User: What surface of the target does this antibody Fv cover? The target is an SHSP domain-containing protein from Acidobacteriota.

Target sequence: MPVNRRLRPSQRLWCPAADVYRTNDGWIVKVDLAGVNAEDIEVSLSDRTLVISGVRRDASCGEGVTTYRLEITYSRFEKAIRFPCNIEDAHLARDYRDGLLILHLRRSNTEDCD

Starting Fv: VH: QVQLQESGPGLVKPSETLSLTCTVSGFSVRNYDLHWVRQAPGKGLEWLGVIRLSGKKGYNTPFTSRLTISVDTSKNQFSLKLSSVTAADTAVYYCAREWTMTLDHWGQGTLVTVSS VL: EIVLTQSPDFQSVTPKEKVTITCRASQSISDHLHWYQQKPDQSPKLLIKHASESVSGIPSRFSGSGSGTDFTLTINSLEAEDAATYYCQQSSSKLVTFGQGTKLEIK

Co-folded model of the target and the binder:
């Protein structure tokens, strides 16, 4: 079991769930980022890897409460997705709604794939 | 309702820096690739450059040493600076939004004249 | 750099006629060719995306075709309001280029 389960929460990295769909000339990526502010989401492309990163902040009211059960991870997050093709220069657009990030990737070059 | 609007001085002196701002509404600048395009009087469209939502920038080759494109997400704006201007930089300047390869919405354009 | 060459540079046309404008790319660009209309003193407007895909709010008389290097914009039954300059545009991974434009005037 874990050597140090006291790594909380500043050292913990949340890895969000994601779905990836293939399209005719690219991909659609859906990332579950419930509770993340859109301004705290960063997206980067390098070689064959898409990285979605940021922080999920706890906006709960802290006055007059004590903890009873805490199960939601409020920390930095990172999701890395590797593609079979070079995506560094892919044309990217995003939509963020209801805590779901949707990324549209479209490549002009259809070569350089595994 | 998606809108883009260019603003800045209409007259710039030679050798100075042309500075323009695009203010947008109906979408967030953080979600789209954002372009600048210009058109000299009586001429065709000339692409200047892009700032991608990833933060990467791309500039048309003749402008790589003079052009800076930046974004201010808190103001929902993005900007153009073109240094060391000459009369050849007189043009209507457009900002435009990209949706995966297409420039689907454009500003109304602003004329910038470079003259003594 | 990918060069887009439009033909013709200028065309004087009669209402109700079919108009064809071509765009040739210096190398294959698959279907990544887009068409814009620019009326006098206005900004460009997207007409056709990805060679042949329709754009919401654009009249059905506008259509596009082609792939690879040869592309065509067609206006079926030209209307007076279609007097404008038309541009083709390609998007590579790094650069955007426009054709030189085709000006349509009404006879």
């Amino acid at each position: 079991m874990p050597v140090n389960r006291r790594l909380r929460p500043s050292q913990r990295l949340w890895c969000p769930a994601a779905d990836v769909y293939r399209t005719n000339d690219g991909w659609i990526v859906k990332v579950d980022l419930a509770g993340v502010n859109a301004e705290d989401i960063e997206v980067s492309l390098s070689d064959r890897t898409l990285v979605i990163s940021g922080v999920r902040r706890d906006a709960s009211c802290g006055e007059g409460v004590t903890t009873y059960r805490l199960e939601i991870t409020y920390s930095r997050f990172e999701k890395a997705i590797r593609f079979p093709c070079n995506i560094e220069d892919a044309h990217l657009a995003r939509d963020y709604r209801d805590g779901l990030l949707i990324l549209h990737l479209r490549r002009s070059n259809t070569e350089d794939c595994d | 309702q998606v809108q883009l609007q260019e603003s800045g001085p209409g007259l710039v002196k030679p050798s100075e820096t042309l500075s323009l701002t695009c203010t947008v509404s109906g979408f967030s600048v953080r979600n789209y690739d954002l372009h600048w395009v210009r058109q000299a009087p009586g001429k065709g469209l000339e692409w200047l450059g892009v700032i991608r939502l990833s933060g990467k920038k791309g500039y048309n080759t003749p402008f790589t040493s003079r052009l800076t494109i930046s974004v201010d997400t808190s103001k929902n704006q993005f900007s153009l600076k073109l240094s060391s201007v000459t009369a050849a930089d007189t043009a209507v300047y457009y900002c435009a939004r990209e949706w995966t390869m297409t420039l689907d919405h454009w500003g109304q354009g602003t004329l910038v004249t470079v003259s003594s | 750099e990918i060069v887009l060459t439009q033909s013709p540079d200028f065309q004087s046309v009669t209402p109700k006629e079919k108009v064809t404008i071509t765009c040739r790319a210096s190398q294959s660009i698959s279907d990544h060719l887009h068409w814009y209309q620019q009326k006098p003193d206005q900004s460009p407007k997207l007409l056709i995306k990805h060679a042949s895909e329709s754009v919401s709010g654009i009249p059905s008389r506008f259509s596009g075709s082609g792939s690879g290097t040869d592309f065509t914009l067609t206006i079926n039954s030209l209307e007076a309001e279609d007097a404008a300059t038309y541009y083709c545009q390609q998007s590579s991974s790094k650069l955007v280029t426009f054709g030189q434009g085709t000006k349509l005037e009404i006879k």

Expert: It covers the strand running from H91 to R94, the loop residues E88 and D89 just before it, the stretch from R106 to S108, and nearby D25. Bare residue names belong to the target, while H: and L: mark the binder's heavy and light chains, each numbered sequentially. All structures and binding outcomes here are computed predictions, not assay results.

User: The first step is H:D33G, at an aspartate in CDR-H1 that only grazes L92. How does it alter the interaction?

Expert: The predicted interaction is diminished, so the starting design remains the current lead. The variant has no reliable pose. So faint a contact does not explain the loss, though glycine may leave the loop too flexible.

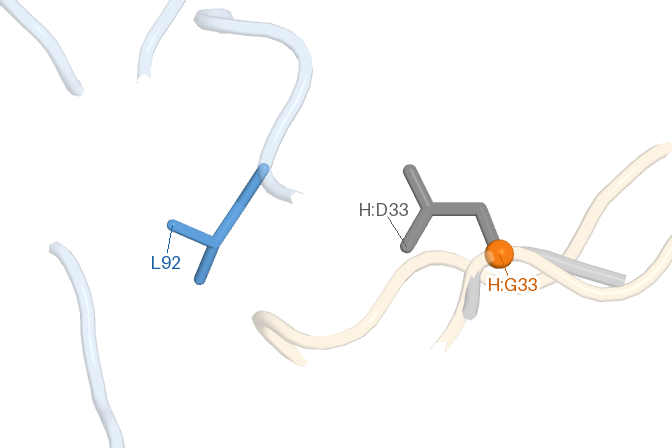
H:D33G beside L92, with the old side chain in gray, the new residue in orange and the target in blue. These views use one predicted model apiece and draw its polar contacts as dashes; only those that persist from model to model count as bonds in the text.

User: H:E98 in CDR-H3 hydrogen-bonds to H91. What happens to affinity with H:E98D?

Expert: Predicted affinity falls, and glutamate stays. No dependable pose emerges, but aspartate keeps the charge while being one carbon shorter, so reach toward H91 may be what matters.

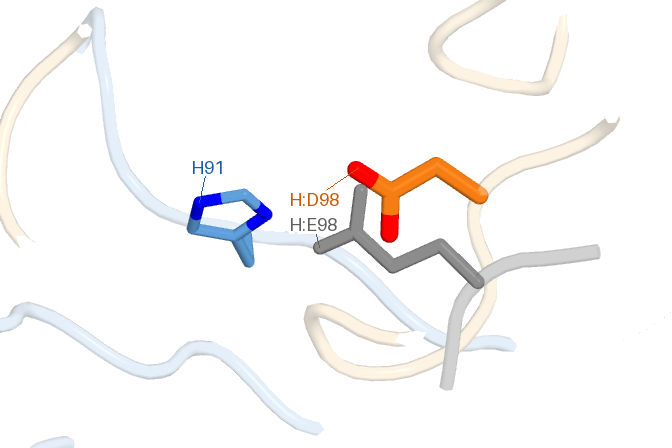
H:E98D shown with H91 of the target.

User: H:R52 in CDR-H2 has only a glancing contact with H91. Does H:R52Y hurt binding?

Expert: Yes, it is predicted to hurt, and the swap is dropped. The variant cannot be placed with confidence, leaving the cause open. One possibility is that a positive charge suits this loop, which lies near acidic E88 and D89.

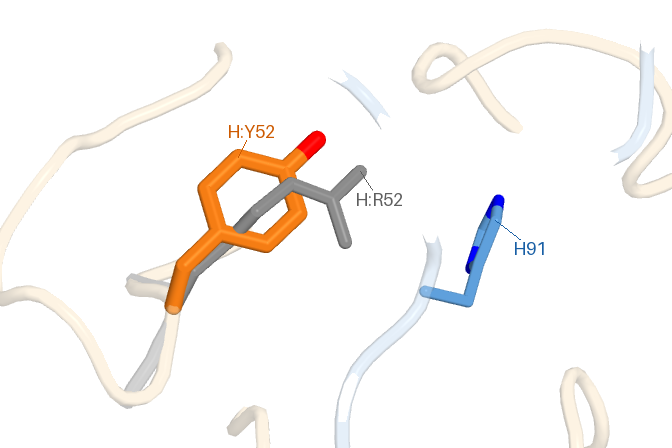
H:R52Y near H91, with the variant laid onto the earlier design's pose.

User: Back at the aspartate that grazes L92, how does H:D33S change the interaction?

Expert: The modelled interaction is weaker, so H:D33 stays. Again the pose is uncertain. Since serine and glycine both lose, the carboxylate itself may matter, perhaps by organizing the binder's loops.

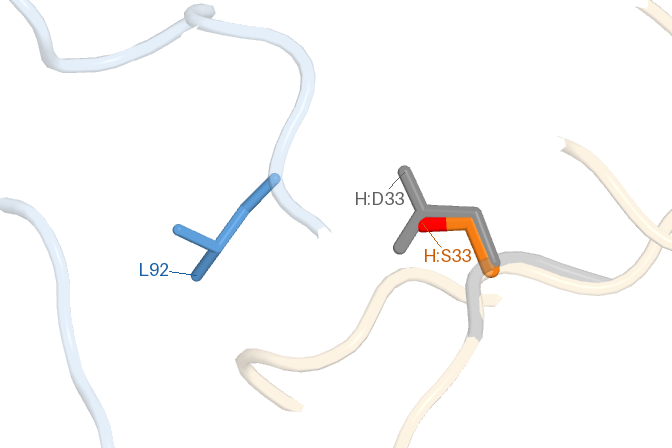
H:D33S near L92, with the variant overlaid on the earlier design's pose.

User: H:L53 in CDR-H2 rests against L92, A93 and R94. What does H:L53F do to affinity?

Expert: Computed affinity drops, and the current lead is unchanged. There is no trustworthy pose to inspect, but a rigid ring may fit this strand less well than the smaller leucine.

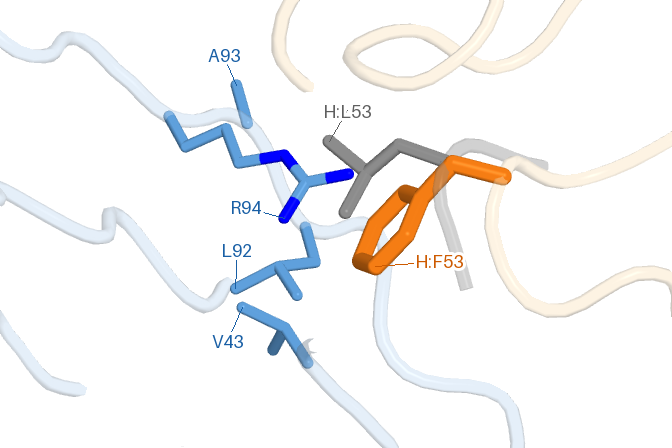
H:L53F with V43, L92, A93 and R94.

User: L:H32 in CDR-L1 lies against D25 and S108 and hydrogen-bonds to the R107 backbone. Does L:H32R harm binding?

Expert: No, it is predicted to help, and this becomes the current lead. Arginine forms a salt bridge with D25 and hydrogen-bonds to the backbones of both R107 and S108. Its long, charged side chain probably gains enough there to offset sitting near positive R106. Elsewhere, L:K94 gains a salt bridge with D89, while L:S92 loses its backbone bond to H91.

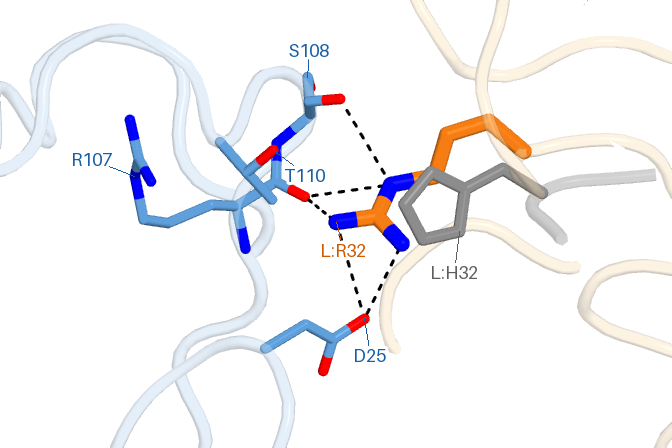
L:H32R with D25, R107, S108 and T110.

User: H:G58 in CDR-H2 has no consistent contact with the target. How does H:G58Y alter the interaction?

Expert: The predicted interaction is enhanced, and the swap is carried forward. Tyrosine hydrogen-bonds to D89, apparently spanning a gap that glycine cannot. H:R52 also gains a bond to the D89 backbone and contact with H91, although a salt bridge between L:E53 and R106 is lost.

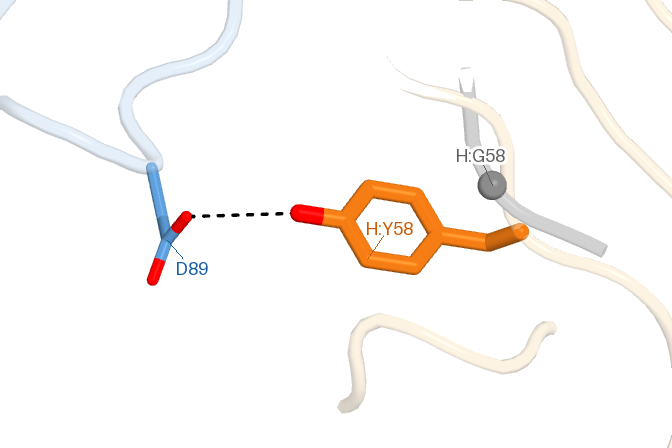
H:G58Y shown with D89 of the target.

User: L:H50 in CDR-L2 leans on R106 and hydrogen-bonds to it. What happens to affinity with L:H50E?

Expert: Modelled affinity rises, so glutamate joins the current lead. It makes a salt bridge with R106, and a full negative charge is likely a better partner for arginine than a mostly neutral histidine. H:T100 picks up hydrogen bonds to R106 as well.

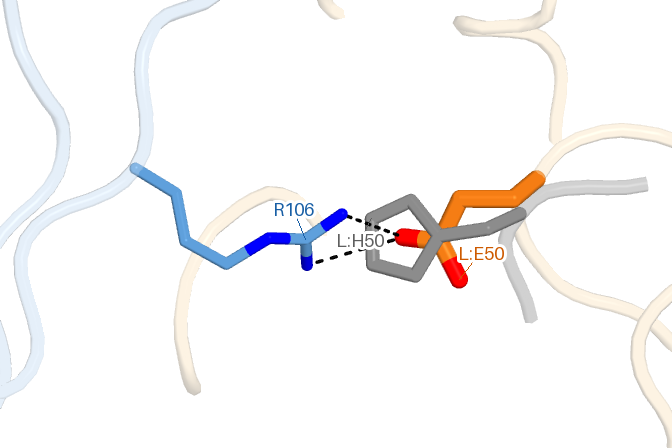
L:H50E shown with R106 of the target.

User: H:M101 in CDR-H3 touches H91, R106, R107 and S108. Does H:M101L hurt binding?

Expert: Yes, predicted binding suffers, and methionine is kept. Leucine still meets H91 and R106 but no longer R107 or S108. Its shorter, branched shape probably cannot follow this surface as flexible methionine does.

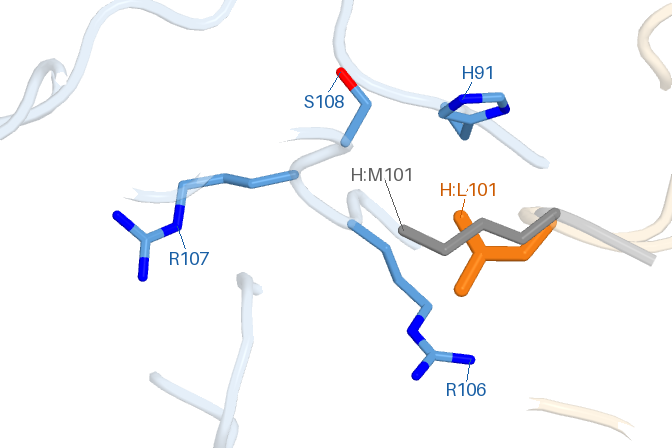
H:M101L with H91, R106, R107 and S108.

User: In the current lead, H:L53 sits against L92 and R94. How does H:L53F affect the interaction in this setting?

Expert: The computed interaction is diminished here too, so leucine stays. The ring contacts V43, S44, L45 and L92 but leaves R94, and H:N31 loses its backbone-to-backbone bond with R94. The extra bulk may shift the neighboring loops, so touching more residues need not mean a better fit.

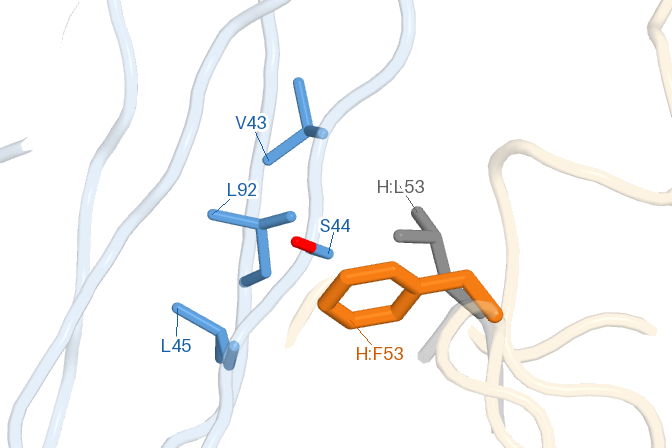
H:L53F with V43, S44, L45 and L92, with the old binder laid onto the new pose.

User: L:R32 pairs with D25 and bonds to the backbones of R107 and S108. What does L:R32Q do to affinity?

Expert: Predicted affinity falls sharply, and arginine is retained. Glutamine gives up those contacts and merely brushes N109. With histidine also ranking below arginine, this position appears to need both length and positive charge.

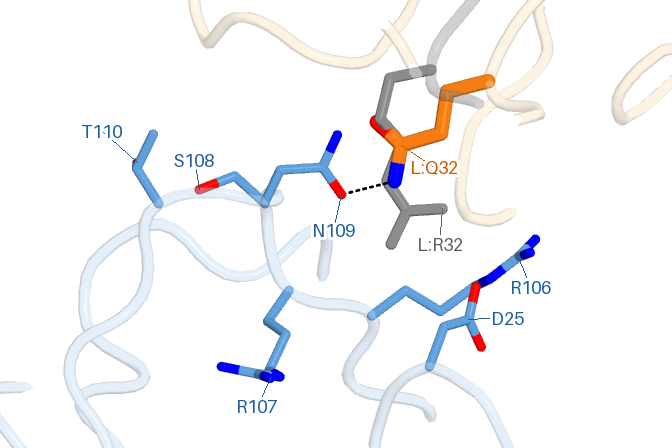
L:R32Q with D25 and the stretch from R106 to T110.

User: H:T100 in CDR-H3 touches H91 and R106, bonding to R106 through both backbone and side chain. Does H:T100D impair binding?

Expert: No, it is expected to help, and the variant becomes the current lead. Aspartate forms a salt bridge with R106, lies against A93 and makes a backbone-to-backbone bond with L92. A second acid at R106 plausibly drives the gain, but CDR-H1 also shifts: H:R30 pairs with E42, and H:N31 loses its backbone bond with R94 while gaining a bond to the I41 backbone.

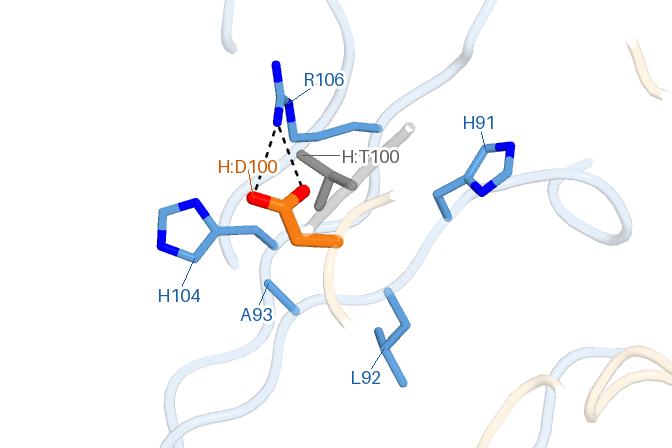
H:T100D with H91, L92, A93, H104 and R106.

User: H:N31 now hydrogen-bonds to the backbones of I41 and V43 and rests on R94. How does H:N31S alter the interaction?

Expert: The predicted interaction weakens, and the swap is set aside. Serine only skims I41, E42, V43, L92 and R94. It is probably too short to replace the amide, which can donate and accept hydrogen bonds along a strand edge.

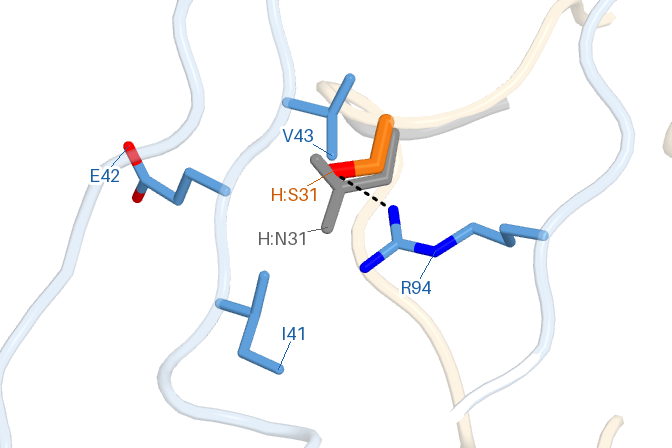
H:N31S with I41, E42, V43 and R94.

User: At that same asparagine, bonded to I41 and V43, what happens to affinity with H:N31D?

Expert: Computed affinity drops steeply, so asparagine stays. Aspartate gains a salt bridge with R94 but loses both bonds to the strand backbone. It has asparagine's size without its hydrogen-bond donor. Together with serine, this suggests that the amide matters more here than an added charge pair.

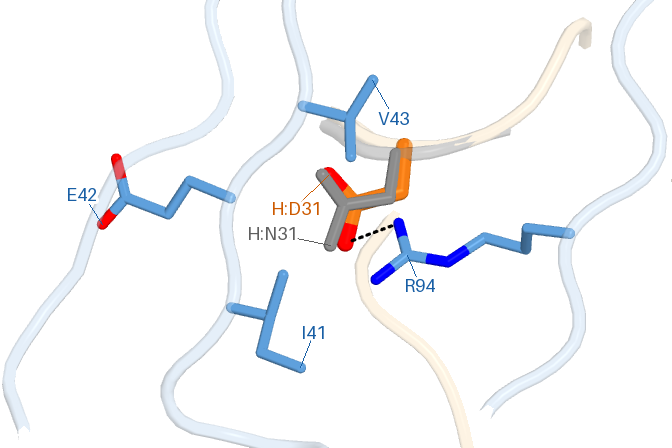
H:N31D with I41, E42, V43 and R94.

User: L:K94 in CDR-L3 forms a salt bridge with D89. Does L:K94F hurt binding?

Expert: Yes, it is predicted to hurt a great deal, and lysine is kept. Phenylalanine lies against D89 and H91 but cannot pair with the charge, and H:R52 loses its own salt bridge to D89. Covering a carboxylate with a nonpolar ring while removing its partners is likely costly.

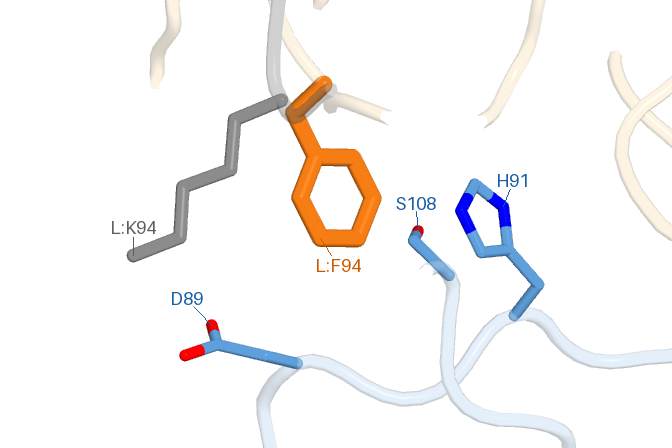
L:K94F with D89, H91 and S108.

User: Which design ranks best across these steps?

Expert: The one carrying L:H32R, H:G58Y, L:H50E and H:T100D. Its predicted binding is far better than the starting design's, and its interface is modelled with confidence.

Final Fv: VH: QVQLQESGPGLVKPSETLSLTCTVSGFSVRNYDLHWVRQAPGKGLEWLGVIRLSGKKYYNTPFTSRLTISVDTSKNQFSLKLSSVTAADTAVYYCAREWDMTLDHWGQGTLVTVSS VL: EIVLTQSPDFQSVTPKEKVTITCRASQSISDRLHWYQQKPDQSPKLLIKEASESVSGIPSRFSGSGSGTDFTLTINSLEAEDAATYYCQQSSSKLVTFGQGTKLEIK

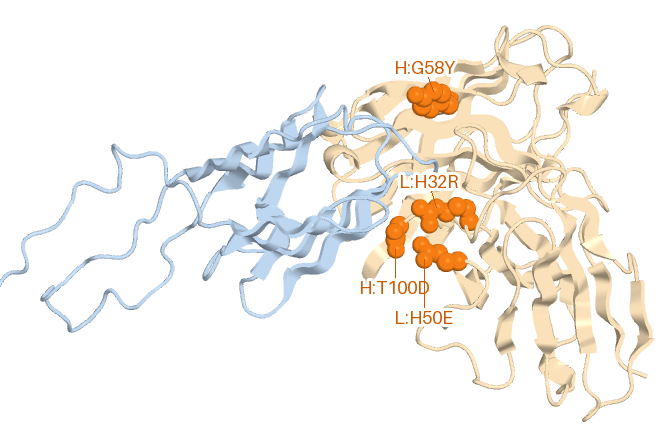
The whole final complex, with the target in pale blue, the binder in pale orange and the side chains that differ from the start as orange spheres.

User: What does this target want from a binder?

Expert: The predictions favor matching its charges site by site. R106 takes acids at L:E50 and H:D100. D25 takes the long, positive L:R32, which also reaches the R107 backbone. The acidic loop of E88 and D89 is met by L:K94, H:R52 and H:K56, with H:Y58 adding a hydrogen bond.

Between those sites, the predictions favor a close fit: an amide at H:N31 for the I41 and V43 backbones, leucine at H:L53 against V43, L45 and L92, glutamate at H:E98 for H91, and flexible methionine at H:M101 over H91 and R106. They also favor keeping H:D33, though its contacts do not show why.

They disfavor aromatic rings in place of H:R52, H:L53 or L:K94, shorter side chains at H:E98 or H:M101, losing the charge of L:R32, and trading the hydrogen bonds of H:N31 for a salt bridge.